# A nanobody against divalent cation tolerance protein

The target was divalent cation tolerance protein.

Target sequence: MAEYIQVITTVPTKEDAERISRQLLEKRLAACIQKFKVESSYLWKGKIERGMEYILFIKTKRSLYSKLEKEILSIHPYEVPEIIALPIVKGYSAYLNWINMELQ

Starting nanobody, numbered sequentially along the chain: QVQLVESGGGLVQAGGSLRLSCAASGFTLSSYNSGWYRQAPGKEREFVAAIYKKLGRTYYADSVKGRFTISRDNAKNTVYLQMNSLKPEDTAVYYCAVIDGRFVFYESDYDYWGQGTQVTVSS

Backbone model:
Amino acid sequence: MAEYIQVITTVPTKEDAERISRQLLEKRLAACIQKFKVESSYLWKGKIERGMEYILFIKTKRSLYSKLEKEILSIHPYEVPEIIALPIVKGYSAYLNWINMELQ
Amino acid sequence: QVQLVESGGGLVQAGGSLRLSCAASGFTLSSYNSGWYRQAPGKEREFVAAIYKKLGRTYYADSVKGRFTISRDNAKNTVYLQMNSLKPEDTAVYYCAVIDGRFVFYESDYDYWGQGTQVTVSS
């Protein structure tokens, strides 16, 4: 099982992305967060819906996932937000060590 | 039958205030995200404000930030738009609408619309 993970979530605005990022970093639940604008498409009521969002790539440890998920849910505007974890199967060891040192 | 009914529009002098109400019937308002849109004569309908159902987080068009406040009262099945410091450029028909989806800024995605209420701001 991967020790380090990238968690992905999407939000409606840049301000939402910045608010979530600040909260996770201040609580040491994440070490690094990249954010960028995306156009999302998804199935809804038999149609494809499209909208602009901001996606967050959150670097953290597997051991913190449950606490991180709870924190995101507490401030996320969507009822059923995308919150998924991808395993970091390999990484530059100094970078991964730094992630561990910054986290709870 | 699903219905949204706006009220509280009218004529007001610049700098004044109005509170719009949008009463929902035939469905539970708290199951939807809610929005206010407006349409001035000769213009396309534009986003004014939205409120998400989960945490009540609110979003506003830049032109109304700091002056307008969207809120809802789930017990009364009603969403509100408090409009302060009104300007002549706020003159429009105001529509409330509800959306089951997350993309509250896109009028084409809204599921149900009210009939609209006229707001006229005189100089």

All structures here were modelled rather than measured, so every effect on binding is a prediction.

## CDR2 and the start of CDR3

Round 1 made the swaps K54Q and Y59G in the nanobody's CDR2, and predicted affinity was much lower. K54 had hydrogen-bonded to the backbone of target L73, H76 and Y78 and rested against target E79, while Y59 had lain against target T13 and D16, hydrogen-bonding to the latter. The variant could not be placed reliably on the target. Glutamine lacks the positive charge that suits backbone carbonyls, and glycine has no side chain, so either loss could have mattered.

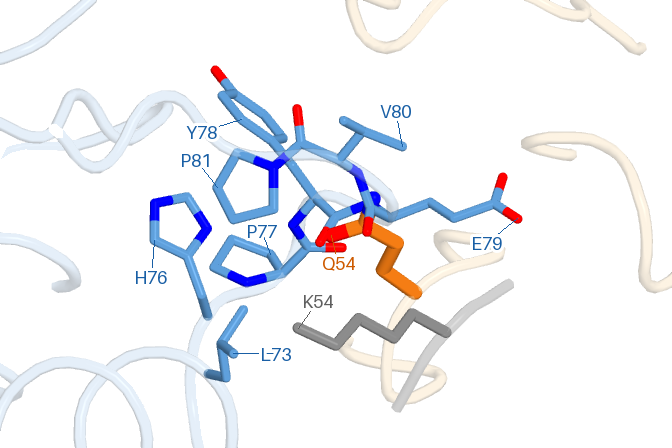
K54Q, with the variant laid onto the earlier pose near target L73, H76, Y78 and E79, showing the old side chain in gray, the new one in orange and target residues in blue. Dashes in these pictures mark polar contacts in a single prediction; the discussion ignores those that don't recur across predictions.

In round 2, G101Y and F105L in CDR3 made the modelled interaction weaker. The tyrosine lay against target Y42 and W44, which the glycine had only grazed, and position 105 exchanged target T13 for P12. Nanobody R57 and D109 picked up polar contacts, but R102 lost its hold on target Y42 and the V80 backbone, and nanobody Y52 left target P12. The added ring may have crowded its neighbor, though the two swaps cannot be separated.

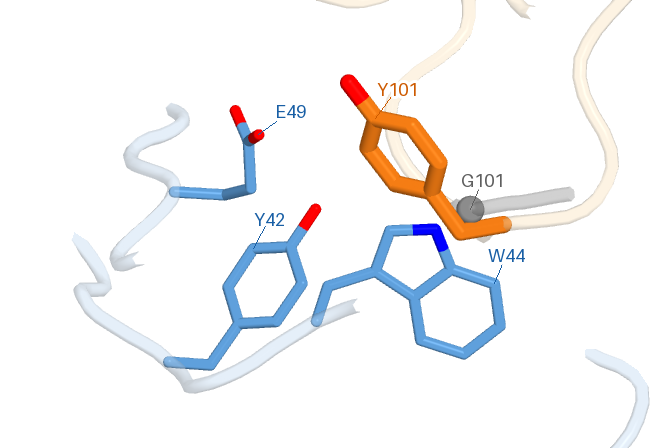
G101Y beside target Y42, W44 and E49.

Round 3 paired K54R with R102V, and computed binding went down. Arginine at 54 kept the hydrogen bonds to the backbone of target L73 and H76 but missed Y78. Valine at 102 still touched target Y42 and Y78, and its backbone bonded to target E49, but the bond to the V80 backbone was gone. Both positions had thus given up a hydrogen bond to the target's main chain, a plausible source of the cost.

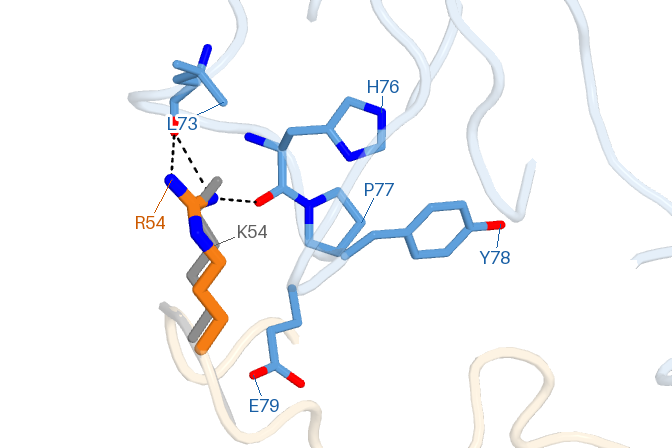
K54R among target L73, H76, Y78 and E79.

With G101L and D111G, round 4 was predicted to bind much worse. No dependable pose emerged, and the old contacts explained little: G101 had only brushed target Y42 and W44, and D111 had no consistent partner. Removing one glycine and adding another may have changed the shapes available to CDR3.

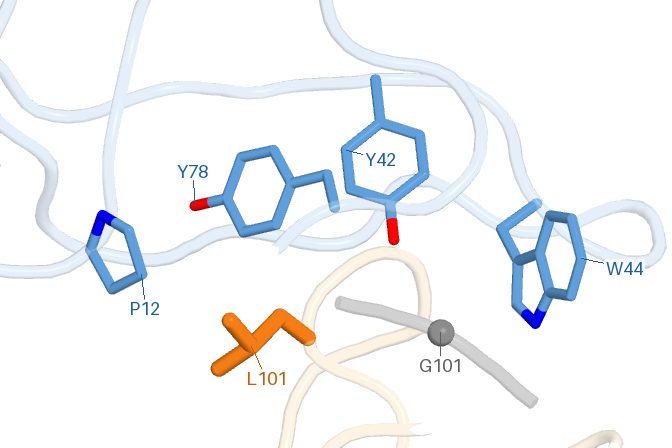
G101L, with the variant laid onto the earlier pose near target Y42, W44 and Y78.

Round 5 tried R57Y and R102P, which were predicted to destabilize the complex greatly. R57 had sat against target R19, positive beside positive, and R102 had lain along target Y42 and Y78. The variant's placement was too uncertain to read new contacts. Proline restricts the backbone and cannot donate a hydrogen bond, which made it a suspect, but this round alone could not assign blame.

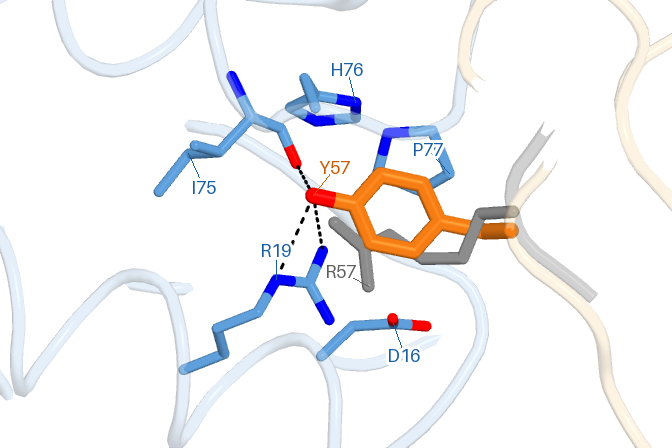
R57Y near target D16, R19, I75 and P77.

The modelled interaction also became much weaker in round 6, with D100S and R102L. D100 had leaned on target W44, and R102 had reached past the target tyrosines to the V80 backbone. Again there was no trustworthy pose. Leucine can offer a nonpolar surface but has no polar tip, and the swaps together removed adjacent charges from CDR3.

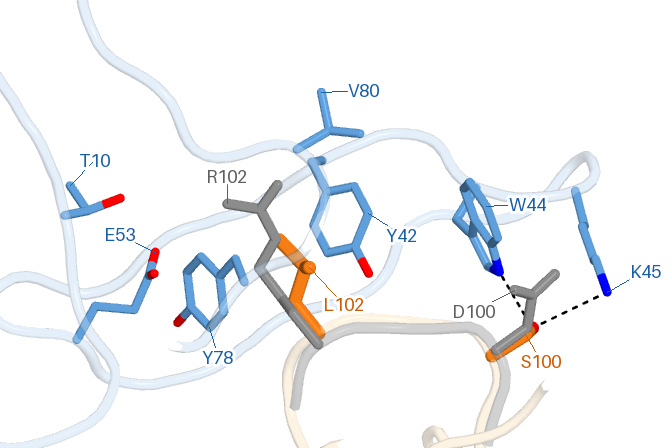
R102L and D100S with target Y42, W44, E53, Y78 and V80.

Round 7 combined K54T with R102V, and computed binding fell steeply, leaving no well-defined complex. This variant differed from that of round 3 only in having threonine instead of arginine at 54. Alongside V102, at least, the long basic side chain was preferable, probably because threonine could not reach the backbone of target L73 and H76.

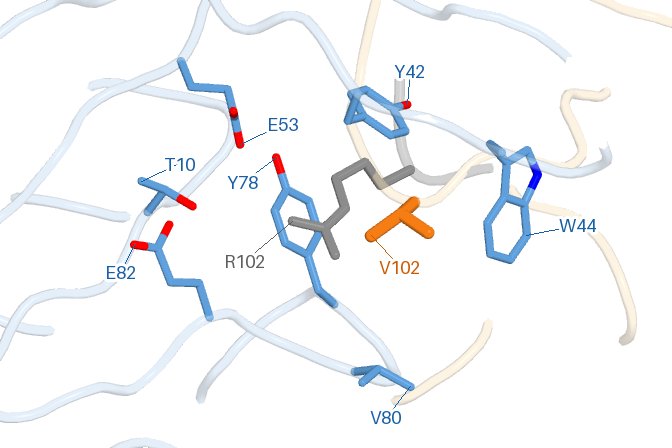
R102V near target Y42, Y78 and V80.

For K53N and G101M in round 8, predicted affinity was far lower. K53 had formed a salt bridge with target E79, which neutral asparagine cannot do, and methionine added bulk where glycine had skimmed target Y42 and W44. Without a credible pose, neither explanation could be checked. The starting nanobody remained the running best.

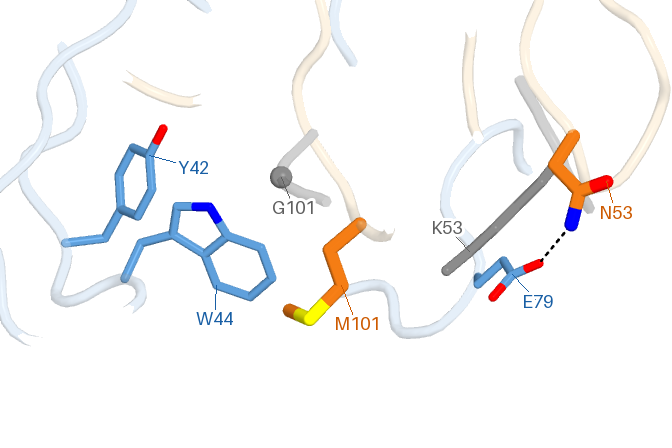
G101M and K53N with target Y42, W44 and E79.

## CDR3 along the target's W44 to E53 stretch

Round 9 made the single swap D109N, and the design was predicted to bind better. The aspartate had been close to target E49, one negative charge facing another. Asparagine, similar in size but neutral, settled against E49 and hydrogen-bonded to the backbone of target R50. Nanobody D100 also gained a hydrogen bond to target W44, while nanobody F103 and Y106 gained contact with target S40 and M52, respectively. Relieving the repulsion probably let the loop sit closer, and this became the running best.

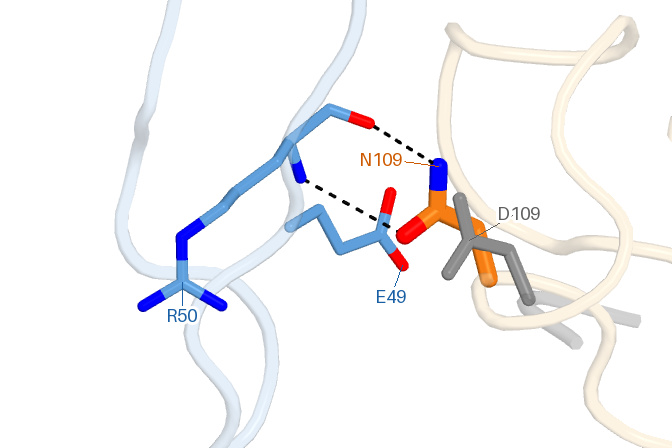
D109N beside target E49 and R50.

In round 10, V104I and N109S made the modelled interaction stronger. Serine hydrogen-bonded directly to target E49, replacing the asparagine's bond to the R50 backbone, and a small hydroxyl is a natural partner for a carboxylate. Nanobody D100 now bonded to target W44 through its backbone, while F103's contact with target S40 and R102's backbone bond to target Y42 lapsed. Neither residue at 104 touched the target consistently, but an indirect effect could not be excluded. Both swaps were carried forward.

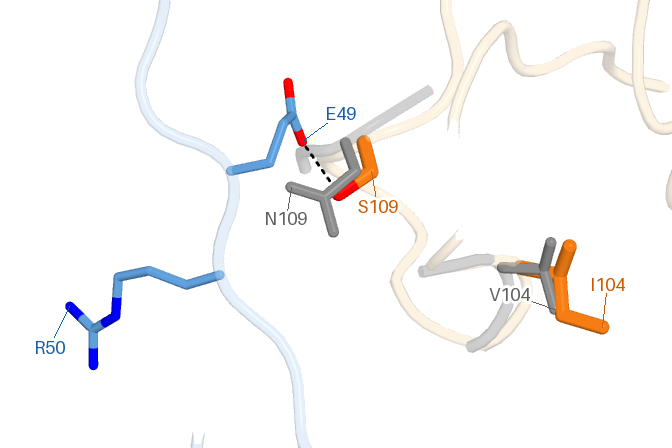
N109S and V104I with target E49 and R50.

D100I, alone in round 11, sent computed binding sharply down. In the running best, D100 had a salt bridge with target K45 as well as its backbone hydrogen bond to W44. Isoleucine still touched both residues but made neither bond, and the return of nanobody R102's backbone bond to target Y42 did not compensate. The position appeared to need polar interactions more than hydrophobic surface.

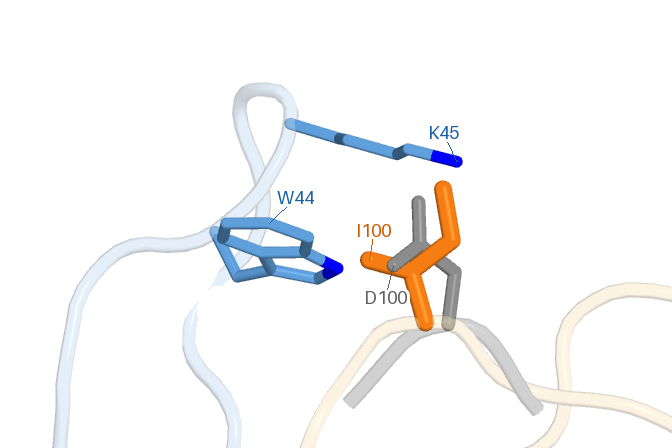
D100I against target W44 and K45.

## Around target R19 and Y42

Round 12 introduced R57Y and R102K, and predicted affinity was higher. R57 had by now formed a salt bridge with target D16, but it still faced target R19. Tyrosine gave up that bridge and removed the repulsion, hydrogen-bonding to R19 and the I75 backbone and laying its ring against target R19, I75 and P77. Lysine at 102 kept the contacts with target Y42 and Y78 and the salt bridge to E53 that arginine made in the running best. Its predecessor's bond to the target V80 backbone was lost, as was nanobody Y59's contact with target P12.

The pair became the running best. The new contacts pointed toward Y57, though neither swap was tested alone. They also suggested that proline had been the trouble in round 5, with the caveat that positions 104 and 109 had since changed.

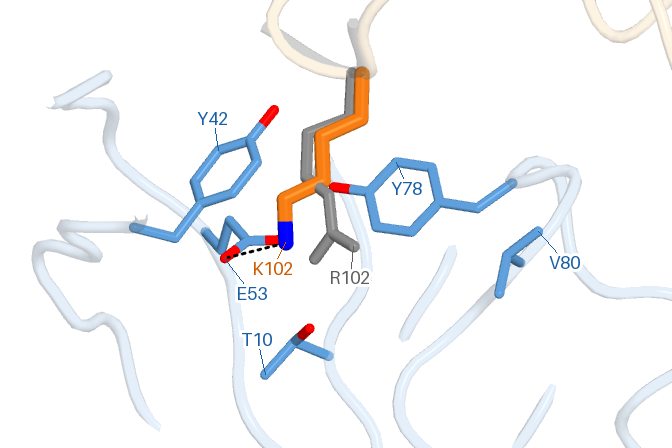
R102K among target Y42, E53, Y78 and V80.

Round 13 tried I99T, and computed binding was essentially unchanged. Neither side chain had a lasting contact with the target. Nanobody F105 gained a contact with target P12 and D100 lost its backbone bond to target W44, changes that may have offset each other. The running best kept I99.

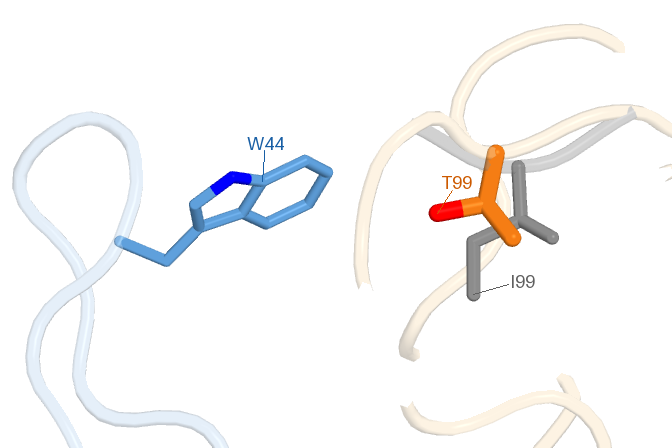
I99T near target W44.

F105P in round 14 was predicted to bind far worse. Phenylalanine had rested on target T13, whereas proline lay against target Y42, G51 and E53 in a shifted pose. Nanobody K102 lost both target tyrosines and its salt bridge to E53, despite some added contacts in CDR2. Proline probably reshaped the loop, so the cost likely went beyond the missing aromatic ring.

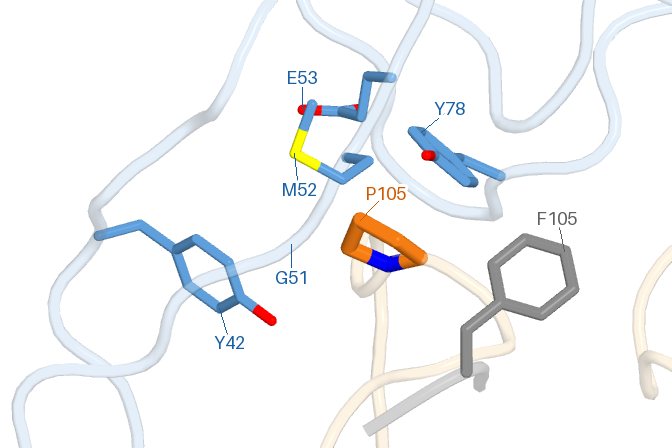
F105P near target Y42, G51, E53 and Y78, with the old binder laid onto the new pose.

Round 15 combined D100M with K102L, and the modelled interaction was much weaker. Methionine touched target W44 but lacked the backbone hydrogen bond. Leucine stayed against target Y42 and Y78, even bonding to Y42 through its backbone, but could not form the salt bridge with E53. As in round 11, nonpolar contact seemed a poor substitute for polar pairing, though here the blame could not be divided.

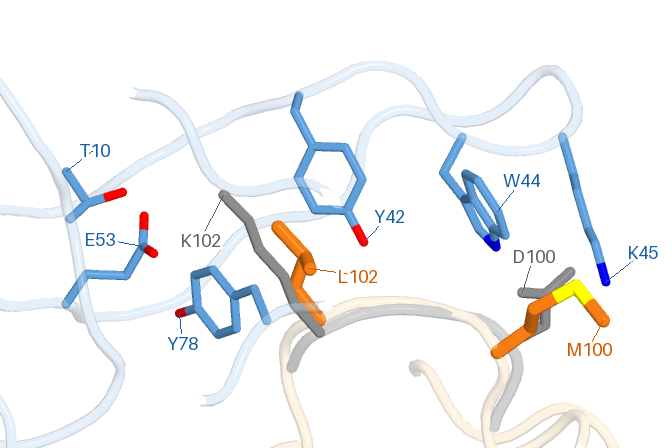
K102L and D100M with target Y42, W44, E53 and Y78.

## Beside target I75 and E49

Round 16 made the CDR2 swap L55D, which was predicted to destabilize the complex. Leucine had made a hydrophobic contact with target I75, while aspartate found no steady partner. Nanobody K54 lost its bond to the target Y78 backbone, and Y57 came away from target R19, although it gained H76 and nanobody Y59 regained target P12. The leucine probably helped seat its neighbors.

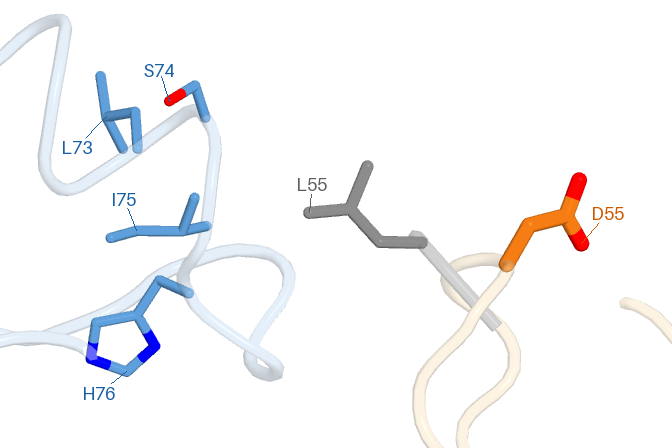
L55D near target L73, S74, I75 and H76.

In round 17, F103Y and S109E left predicted affinity much lower. Tyrosine kept the phenylalanine's contacts with target Y42, E49, R50, G51 and E53 and added a hydrogen bond to E53. Glutamate, however, replaced the serine's bond to target E49 with a like-charge encounter. Nanobody D100 lost its backbone bond to target W44, and D111 lost a salt bridge it had formed with target K45. Given round 9, the restored negative charge was the likelier cause, though F103Y was not tested separately.

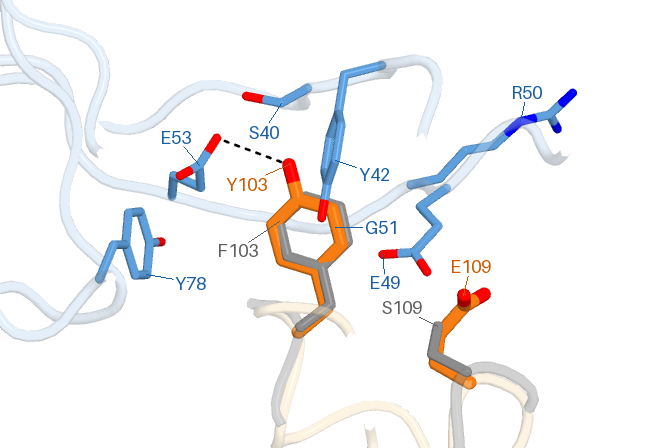
F103Y and S109E with target Y42, E49, R50, G51 and E53.

## The whole interface

The best design overall came from round 12 and carried R57Y, R102K, V104I and D109S relative to the start. It was predicted to bind far better than the starting nanobody, with a confidently modelled interface.

Final nanobody: QVQLVESGGGLVQAGGSLRLSCAASGFTLSSYNSGWYRQAPGKEREFVAAIYKKLGYTYYADSVKGRFTISRDNAKNTVYLQMNSLKPEDTAVYYCAVIDGKFIFYESSYDYWGQGTQVTVSS

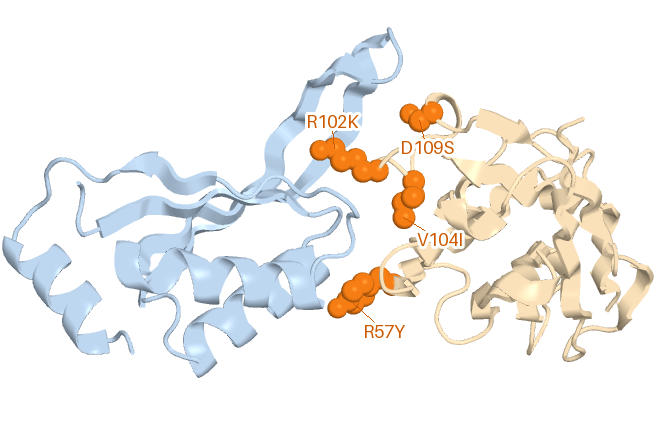
The final complex, with the target in pale blue, the nanobody in pale orange and the side chains that differ from the start as orange spheres.

In CDR2, the predictions favored lysines at 53 and 54, facing target E79 and the backbone of L73, H76 and Y78, and a hydrophobic residue at 55 against target I75. Tyrosine suited position 57 beside target R19. Nanobody Y52 covered target P12, P77 and Y78, although it was never varied, and Y59 held target T13 and D16.

In CDR3, they favored aspartate at 100 beside target W44, a long basic side chain at 102 crossing target Y42 and Y78 to reach E53, and a small neutral hydrogen-bond donor at 109 for target E49. Aromatic F103, F105 and Y106 supplied much of the remaining contact, and D111 paired with target K45.

The clearest things to avoid were a negative charge at 55 or 109, isoleucine at 100 and proline at 105. Every variant that replaced G101 or removed the charge at 102 was also predicted to bind worse, though always in company with a second swap.